Designing a minibinder against ribonuclease VapC

This site on ribonuclease VapC from a Bacillota bacterium mixes oily aliphatic and aromatic side chains with polar and charged ones, mostly on helices. The chemical problem is to cover the greasy surface while giving nearby polar groups acceptable partners. All structures and binding outcomes here are predictions from modeled complexes, not measurements.

Target sequence: MRAVKVFVDTSAWIALLALKDAHHIHAEGAFAGLLAGNALVVTSNYIVDETVTWLRMRAGYEVAVSFREIIYQSQECSRLHLAWITEPIERKAWELFTRHPGLKLSLTDCTTAVLAAQLKLHIWSYDSDFAAIGCSVWAD

Starting binder, 67 residues: MEEEIKRLKKELDELMKKTFDVKLLYKFKEIQGVLTEEDEESYKEKMKKARELIKEYREKIAELEAQ

Co-folded model of the target and the binder:
């Protein structure tokens, strides 16, 4: 059985972790399916930064710390790959960002797009702009 | 013998990943603020069984490699 490789962005983490998120029920089922299928879960340090910051502001200090801890533990045991945004990746993301002034992509979104292309990943996101720039969007 | 060791190592790897998935789901419930006493008891039982099975795999592999 071939493992699916999925990049999880900030919107997907938030949907999974926040009970009141409009996408929570879908995200919970989708993540359970990824685990059952032995999918490789990928995220980045920029995504972790955004997610930890969001949790700190909306859920509390201990919750934000707990999220980061479990991501790093997942990396240590090879359940999750935490991709690091390097200087070359950030520069390519900046070029992509400036190339699309009509889209509402963040710089972090652009780093996700660059990583996904380099690692040949499907992006799990509830934001729609990834498809508009040619990224492969994951559907469970 | 080499095939059996390779198969057991693959099974152990899969077991360790599934065991960590149990931990992930438990921690997500903690983050969501919805853990129950039943969740805690289920987690403890699952982790105990997983540790015992992982130990059995490691001992079997070590035994075969020593031959």
């Amino acid at each position: 059985m071939r493992a699916v490789k999925v990049f999880v962005d900030t919107s997907a983490w938030i949907a999974l972790l926040a009970l009141k998120d409009a996408h929570h029920i879908h995200a919970e089922g989708a993540f359970a399916g990824l685990l059952a299928g032995n999918a490789l879960v990928v995220t980045s340090n920029y995504i972790v930064d955004e997610t930890v910051t969001w949790l700190r502001m909306r859920a509390g200090y201990e919750v934000a710390v707990s999220f980061r801890e479990i991501i790093y533990q997942s990396q240590e045991c090879s359940r999750l790959h935490l991709a690091w945004i390097t200087e070359p990746i950030e520069r390519k993301a900046w070029e992509l960002f400036t190339r699309h002034p009509g889209l509402k992509l963040s710089l972090t979104d652009c780093t996700t797009a660059v990583l996904a292309a380099q690692l040949k990943l499907h992006i799990w996101s509830y934001d729609s702009d990834f498809a508009a720039i040619g990224c492969s969007v994951w559907a469970d | 013998m080499e095939e059996e060791i390779k198969r057991l190592k693959k099974e152990l790897d899969e077991l360790m990943k599934k065991t960590f998935d149990v931990k992930l789901l438990y921690k997500f419930k903690e983050i969501q603020g919805v853990l129950t006493e039943e969740d805690e008891e289920s987690y403890k039982e699952k982790m105990k069984k997983a540790r015992e099975l992982i130990k059995e795999y490691r001992e079997k592999i070590a035994e075969l490699e020593a031959q």

The binder meets the target mainly through its first helix. Each step makes one edit to the parent, the best design up to that point, and is judged against it.

Problem. Is predicted binding diminished in the F20→L variant?

Solution. Yes, greatly. In the parent, binder F20 lies against target Q73, S74, C77 and R79; with leucine, the complex cannot be modeled reliably. Leucine is also hydrophobic, so its shorter, branched shape may be the difficulty. The parent stays.

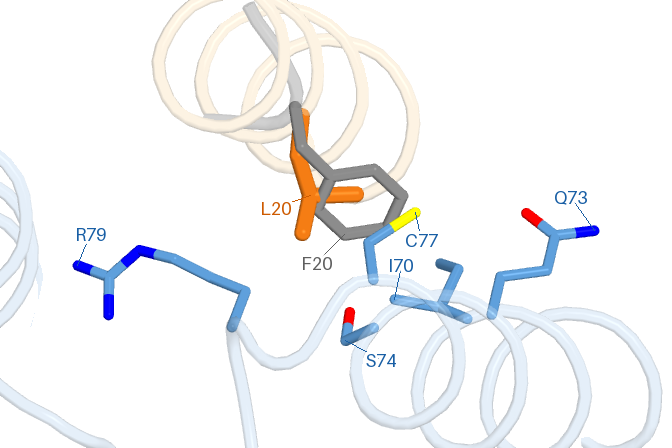
F20→L beside target I70, Q73, S74, C77 and R79, with the old side chain gray, the new one orange and target residues blue. Dashes in these pictures mark polar contacts in a single prediction; a bond that most other predictions lack is treated as absent in the text.

Problem. Evaluate the effect of K23→E on predicted affinity.

Solution. Predicted affinity decreases. Binder K23 hydrogen-bonds to target Q73, whereas glutamate only grazes it, and binder L24 also loses contact with target I70. Replacing a long hydrogen-bond donor with a shorter acid probably loosens this stretch. K23 stays.

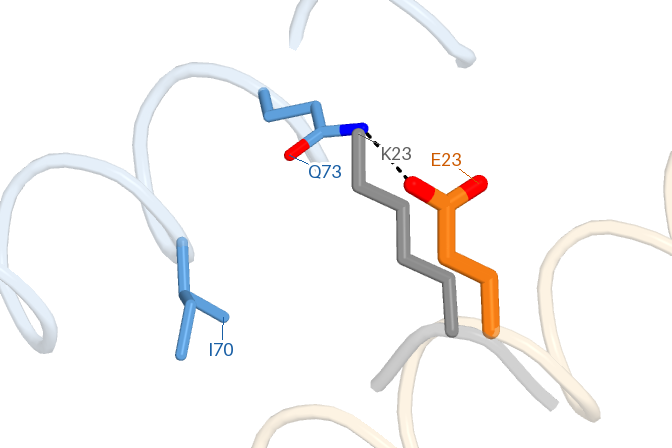
K23→E near target I70 and Q73.

Problem. Is F20→Y bad news for modeled binding?

Solution. No, the prediction is neutral. Tyrosine keeps the contacts with target S74, C77 and R79 and hydrogen-bonds to both the backbone and side chain of S74. However, neither it nor binder K23 engages target Q73 as before, and target I70 trades binder L24 for F28 and I31. Gains and losses seem to cancel, and F20 is retained.

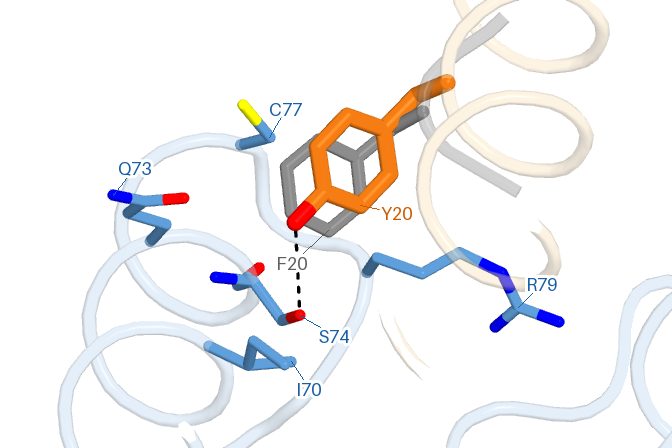
F20→Y among target I70, Q73, S74, C77 and R79.

Problem. Is the D21→T variant expected to hold the target more tightly?

Solution. Seemingly not; its predicted grip loosens sharply. Binder D21 touches target L35 and forms a salt bridge with target R79. Threonine has no charge to offer the arginine, which may be why no dependable binding arrangement emerges. The edit is dropped.

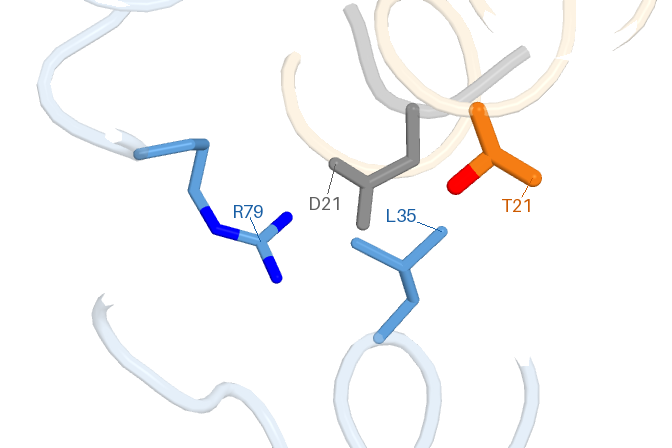
D21→T near target L35 and R79.

Problem. Does A50→S diminish predicted binding?

Solution. No, predicted binding is about the same. Position 50 sits in the binder's second helix, where neither alanine nor serine makes lasting contact with the target, so the added hydroxyl has no partner there. The parent is unchanged.

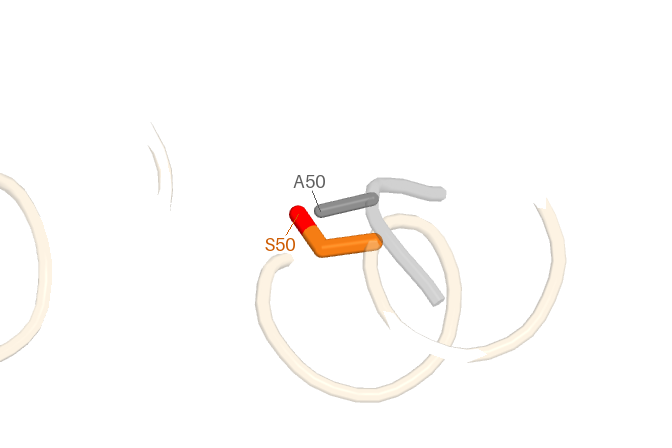
A50→S, with no target residue close enough to draw.

Problem. Evaluate how L25→A affects computed affinity.

Solution. Computed affinity decreases. Binder L25 rests on target F31 and L35, while alanine's methyl group makes no stable contact. Binder Q32 also slips off target L17. The leucine's bulk apparently helps cover this oily patch, and it stays.

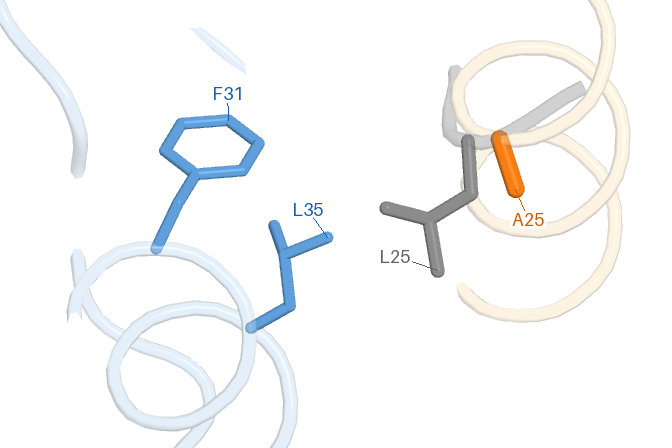
L25→A opposite target F31 and L35.

Problem. Does K17→F spell trouble for predicted binding?

Solution. Yes, predicted binding suffers. Binder K17 only brushes target R79. Phenylalanine settles against that arginine, and binder K18 gains a hydrogen bond to target N38. These added contacts do not explain the decline, and they show that touching more of the target is no guarantee of improvement. K17 is kept.

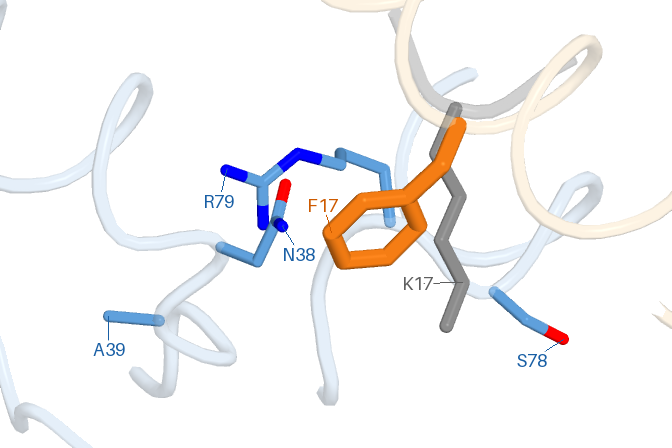
K17→F near target N38, A39, S78 and R79.

Problem. Does the D21→N variant hold on more tightly in the model?

Solution. Seemingly not; its modeled grip is far weaker, and its placement on the target becomes uncertain. Asparagine nearly matches aspartate in size and shape but cannot form the salt bridge to target R79. This close comparison suggests that the charge itself matters. D21 remains.

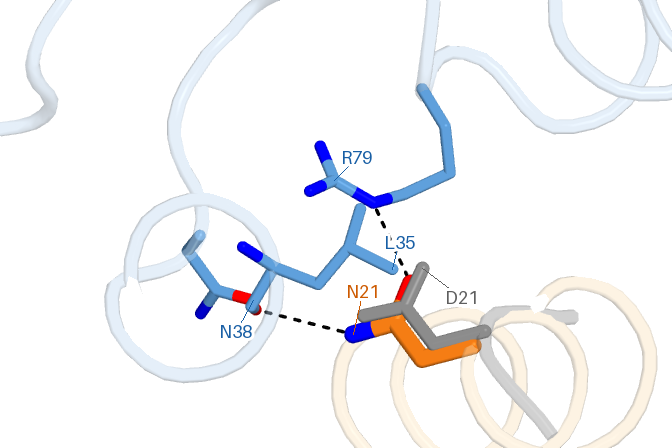
D21→N near target L35, N38 and R79.

Problem. Is computed binding diminished by L24→M?

Solution. No; computed binding is enhanced. Binder L24 touches target L35 and I70, and methionine keeps both while also reaching target F31. Its longer, flexible chain plausibly fits this hydrophobic surface better. This variant becomes the parent.

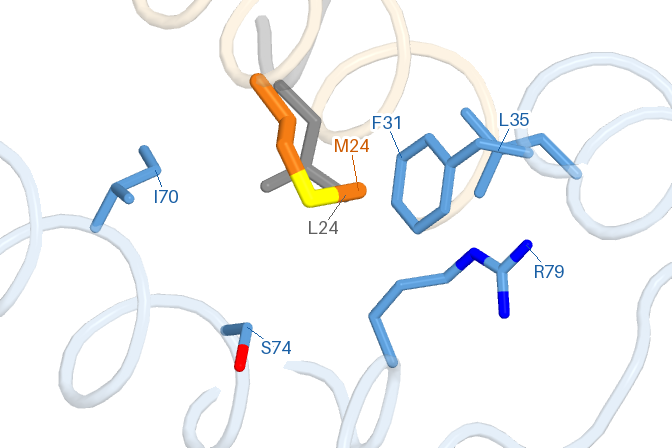
L24→M among target F31, L35, I70, S74 and R79.

Problem. Evaluate the predicted effect of F20→K on affinity.

Solution. Predicted affinity falls steeply. In the current parent, binder F20 contacts target I70, Q73, S74, C77 and R79, but the lysine variant finds no trustworthy position. A positive charge would likely be costly to bury here, especially beside an arginine. The edit is discarded.

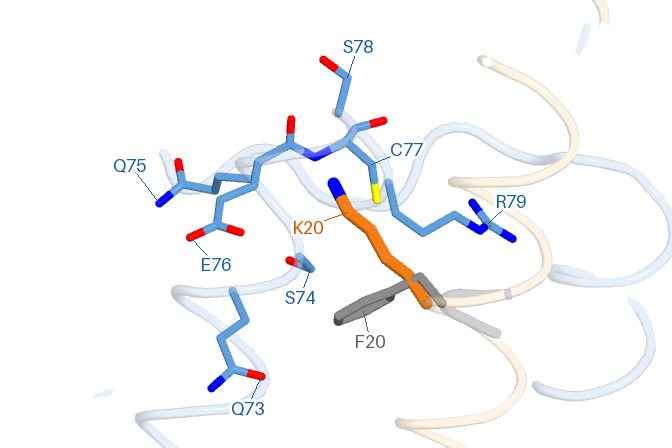
F20→K laid onto the parent's pose, near target Q73, S74, C77 and R79.

Problem. Is I31→M bad news for predicted binding?

Solution. No, good news: predicted binding rises. Binder I31 contacts target L17, V63, S66 and F67, and methionine keeps all but L17. Binder F28 also loses target W13, and binder Q32 loses L17. The contacts therefore do not account for the gain, though an unbranched chain may sit more comfortably here. M31 joins M24 in the new parent.

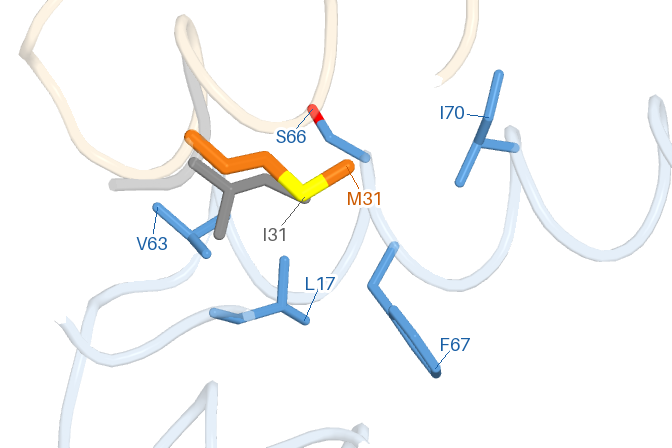
I31→M among target L17, V63, S66, F67 and I70.

Problem. Is the F20→M variant predicted to grip the target more tightly?

Solution. Seemingly yes. Methionine keeps the ring's contacts with target Q73, S74, C77 and R79, though not I70. Binder F28 regains target W13 and binder Q32 regains target L17, while binder M24 leaves target F31 and L35. Taken with the leucine, tyrosine and lysine variants, this suggests that position 20 needs an uncharged side chain with more reach than leucine, aromatic or not. M20 is carried forward.

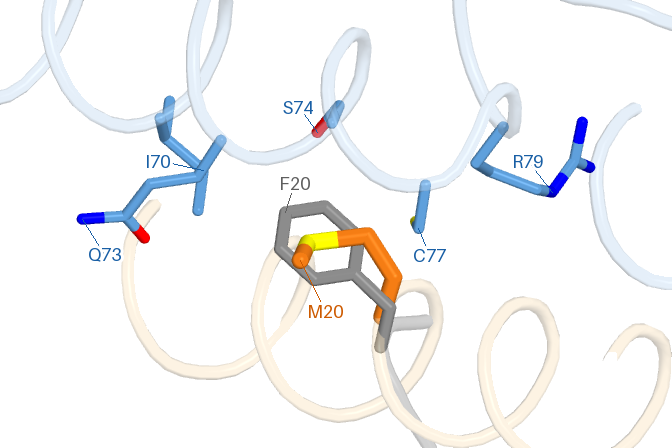
F20→M among target I70, Q73, S74, C77 and R79.

Problem. Is modeled binding diminished in the M16→K variant?

Solution. No, modeled binding is essentially undiminished. Methionine and lysine at binder position 16 both merely skim target C77, so a charge is probably tolerable at this fringe of the interface. With no clear gain, M16 stays.

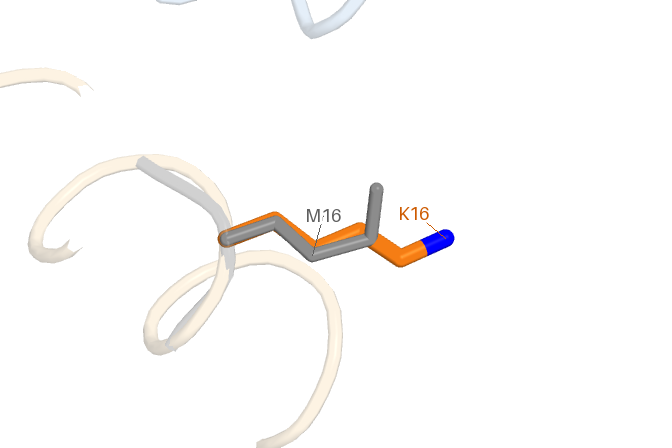
M16→K, with no target residue near enough to be shown.

Problem. Evaluate the effect of Q32→R on expected affinity.

Solution. There is no discernible effect on predicted affinity. Like binder Q32, arginine hydrogen-bonds to the backbone of target L16 and lies against L17 and L19. It adds contact with target H24 and a salt bridge to target E28, while binder M24, F28 and M31 pick up target L35, I70 and L17, respectively. The additions bring no evident benefit, perhaps because ordering a long side chain and stripping water from charges offsets them. Q32 is retained.

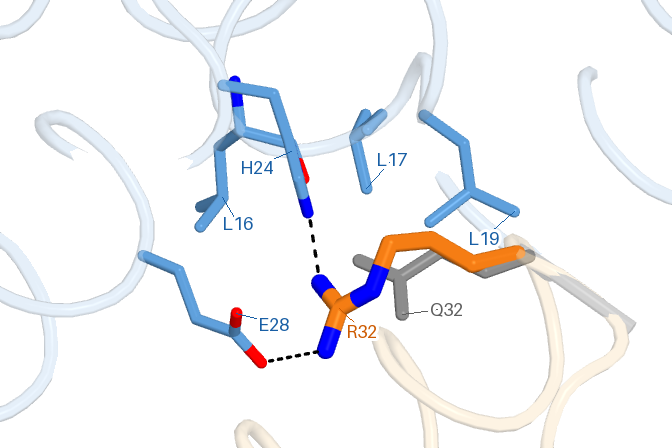
Q32→R near target L16, L17, L19, H24 and E28.

Problem. Is K27→L unwelcome news for computed binding?

Solution. Yes, computed binding suffers badly. Both lysine and leucine at binder position 27 lean on target I70. Binder F28 gains I70 but loses target W13, binder K23 loses I70, and binder Q32 loses target L17. The helix may be seated differently, although these changes hardly explain so large a drop. K27 stays.

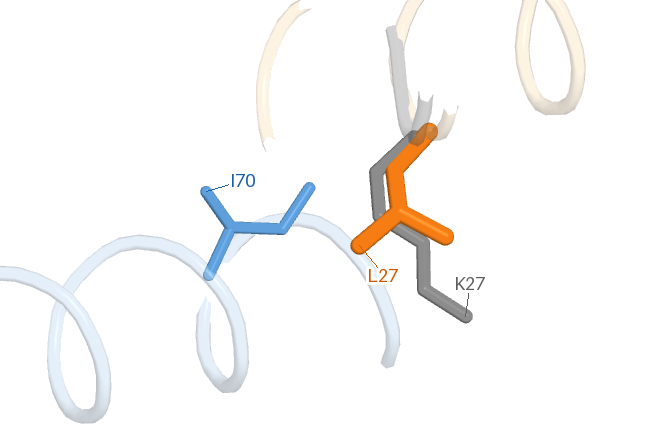
K27→L beside target I70.

Problem. Does the model have the D21→V variant holding on more tightly?

Solution. Seemingly not; its predicted grip is much looser, with no credible bound arrangement. Valine might suit target L35, but it cannot replace aspartate's salt bridge with target R79. Loss of negative charge is common to the threonine, asparagine and valine variants, making it the likeliest cause. The parent stands.

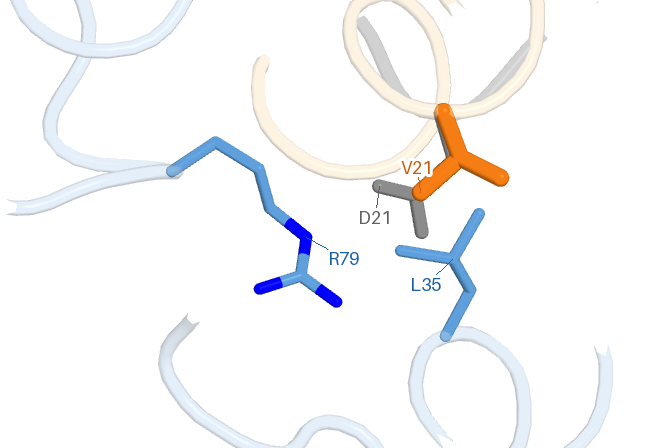
D21→V laid onto the parent's pose, near target L35 and R79.

The best design overall carries F20→M/L24→M/I31→M. It is predicted to bind far better than the starting binder, and its interface is modeled with confidence.

Final sequence: MEEEIKRLKKELDELMKKTMDVKMLYKFKEMQGVLTEEDEESYKEKMKKARELIKEYREKIAELEAQ

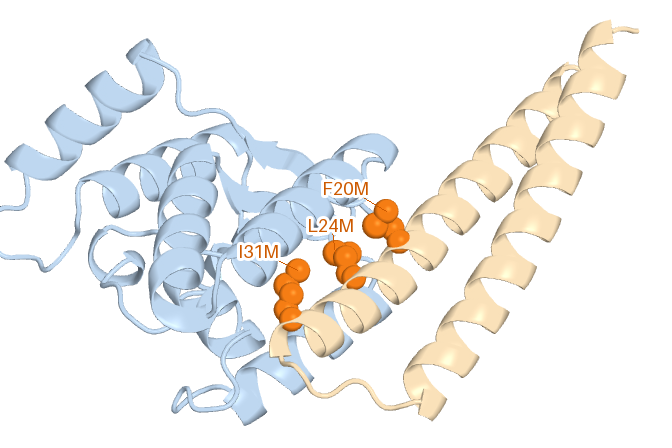
The final complex, with the target pale blue, the binder pale orange and the side chains that differ from the start as orange spheres.

The predictions favor a binder helix that combines flexible hydrophobic side chains with well-placed charges. Methionine is preferred at binder position 20 against target Q73, S74, C77 and R79, at 24 against target I70, and at 31 against target V63, S66 and F67. Binder L25 supplies bulk over target F31 and L35. Binder F28 covers target W13, L16, L17 and F31, although no edit tests it.

Among the binder's polar residues, the predictions favor aspartate at 21 for target R79, lysine at 23 for target Q73, and lysine at 27 alongside target I70. Glutamine and arginine serve about equally at 32, both bonding to the backbone of target L16, and positions 16 and 50 tolerate the edits tried. The models argue most strongly against removing the charge at 21, placing leucine or lysine at 20, and placing leucine at 27. They also disfavor phenylalanine at 17, glutamate at 23 and alanine at 25.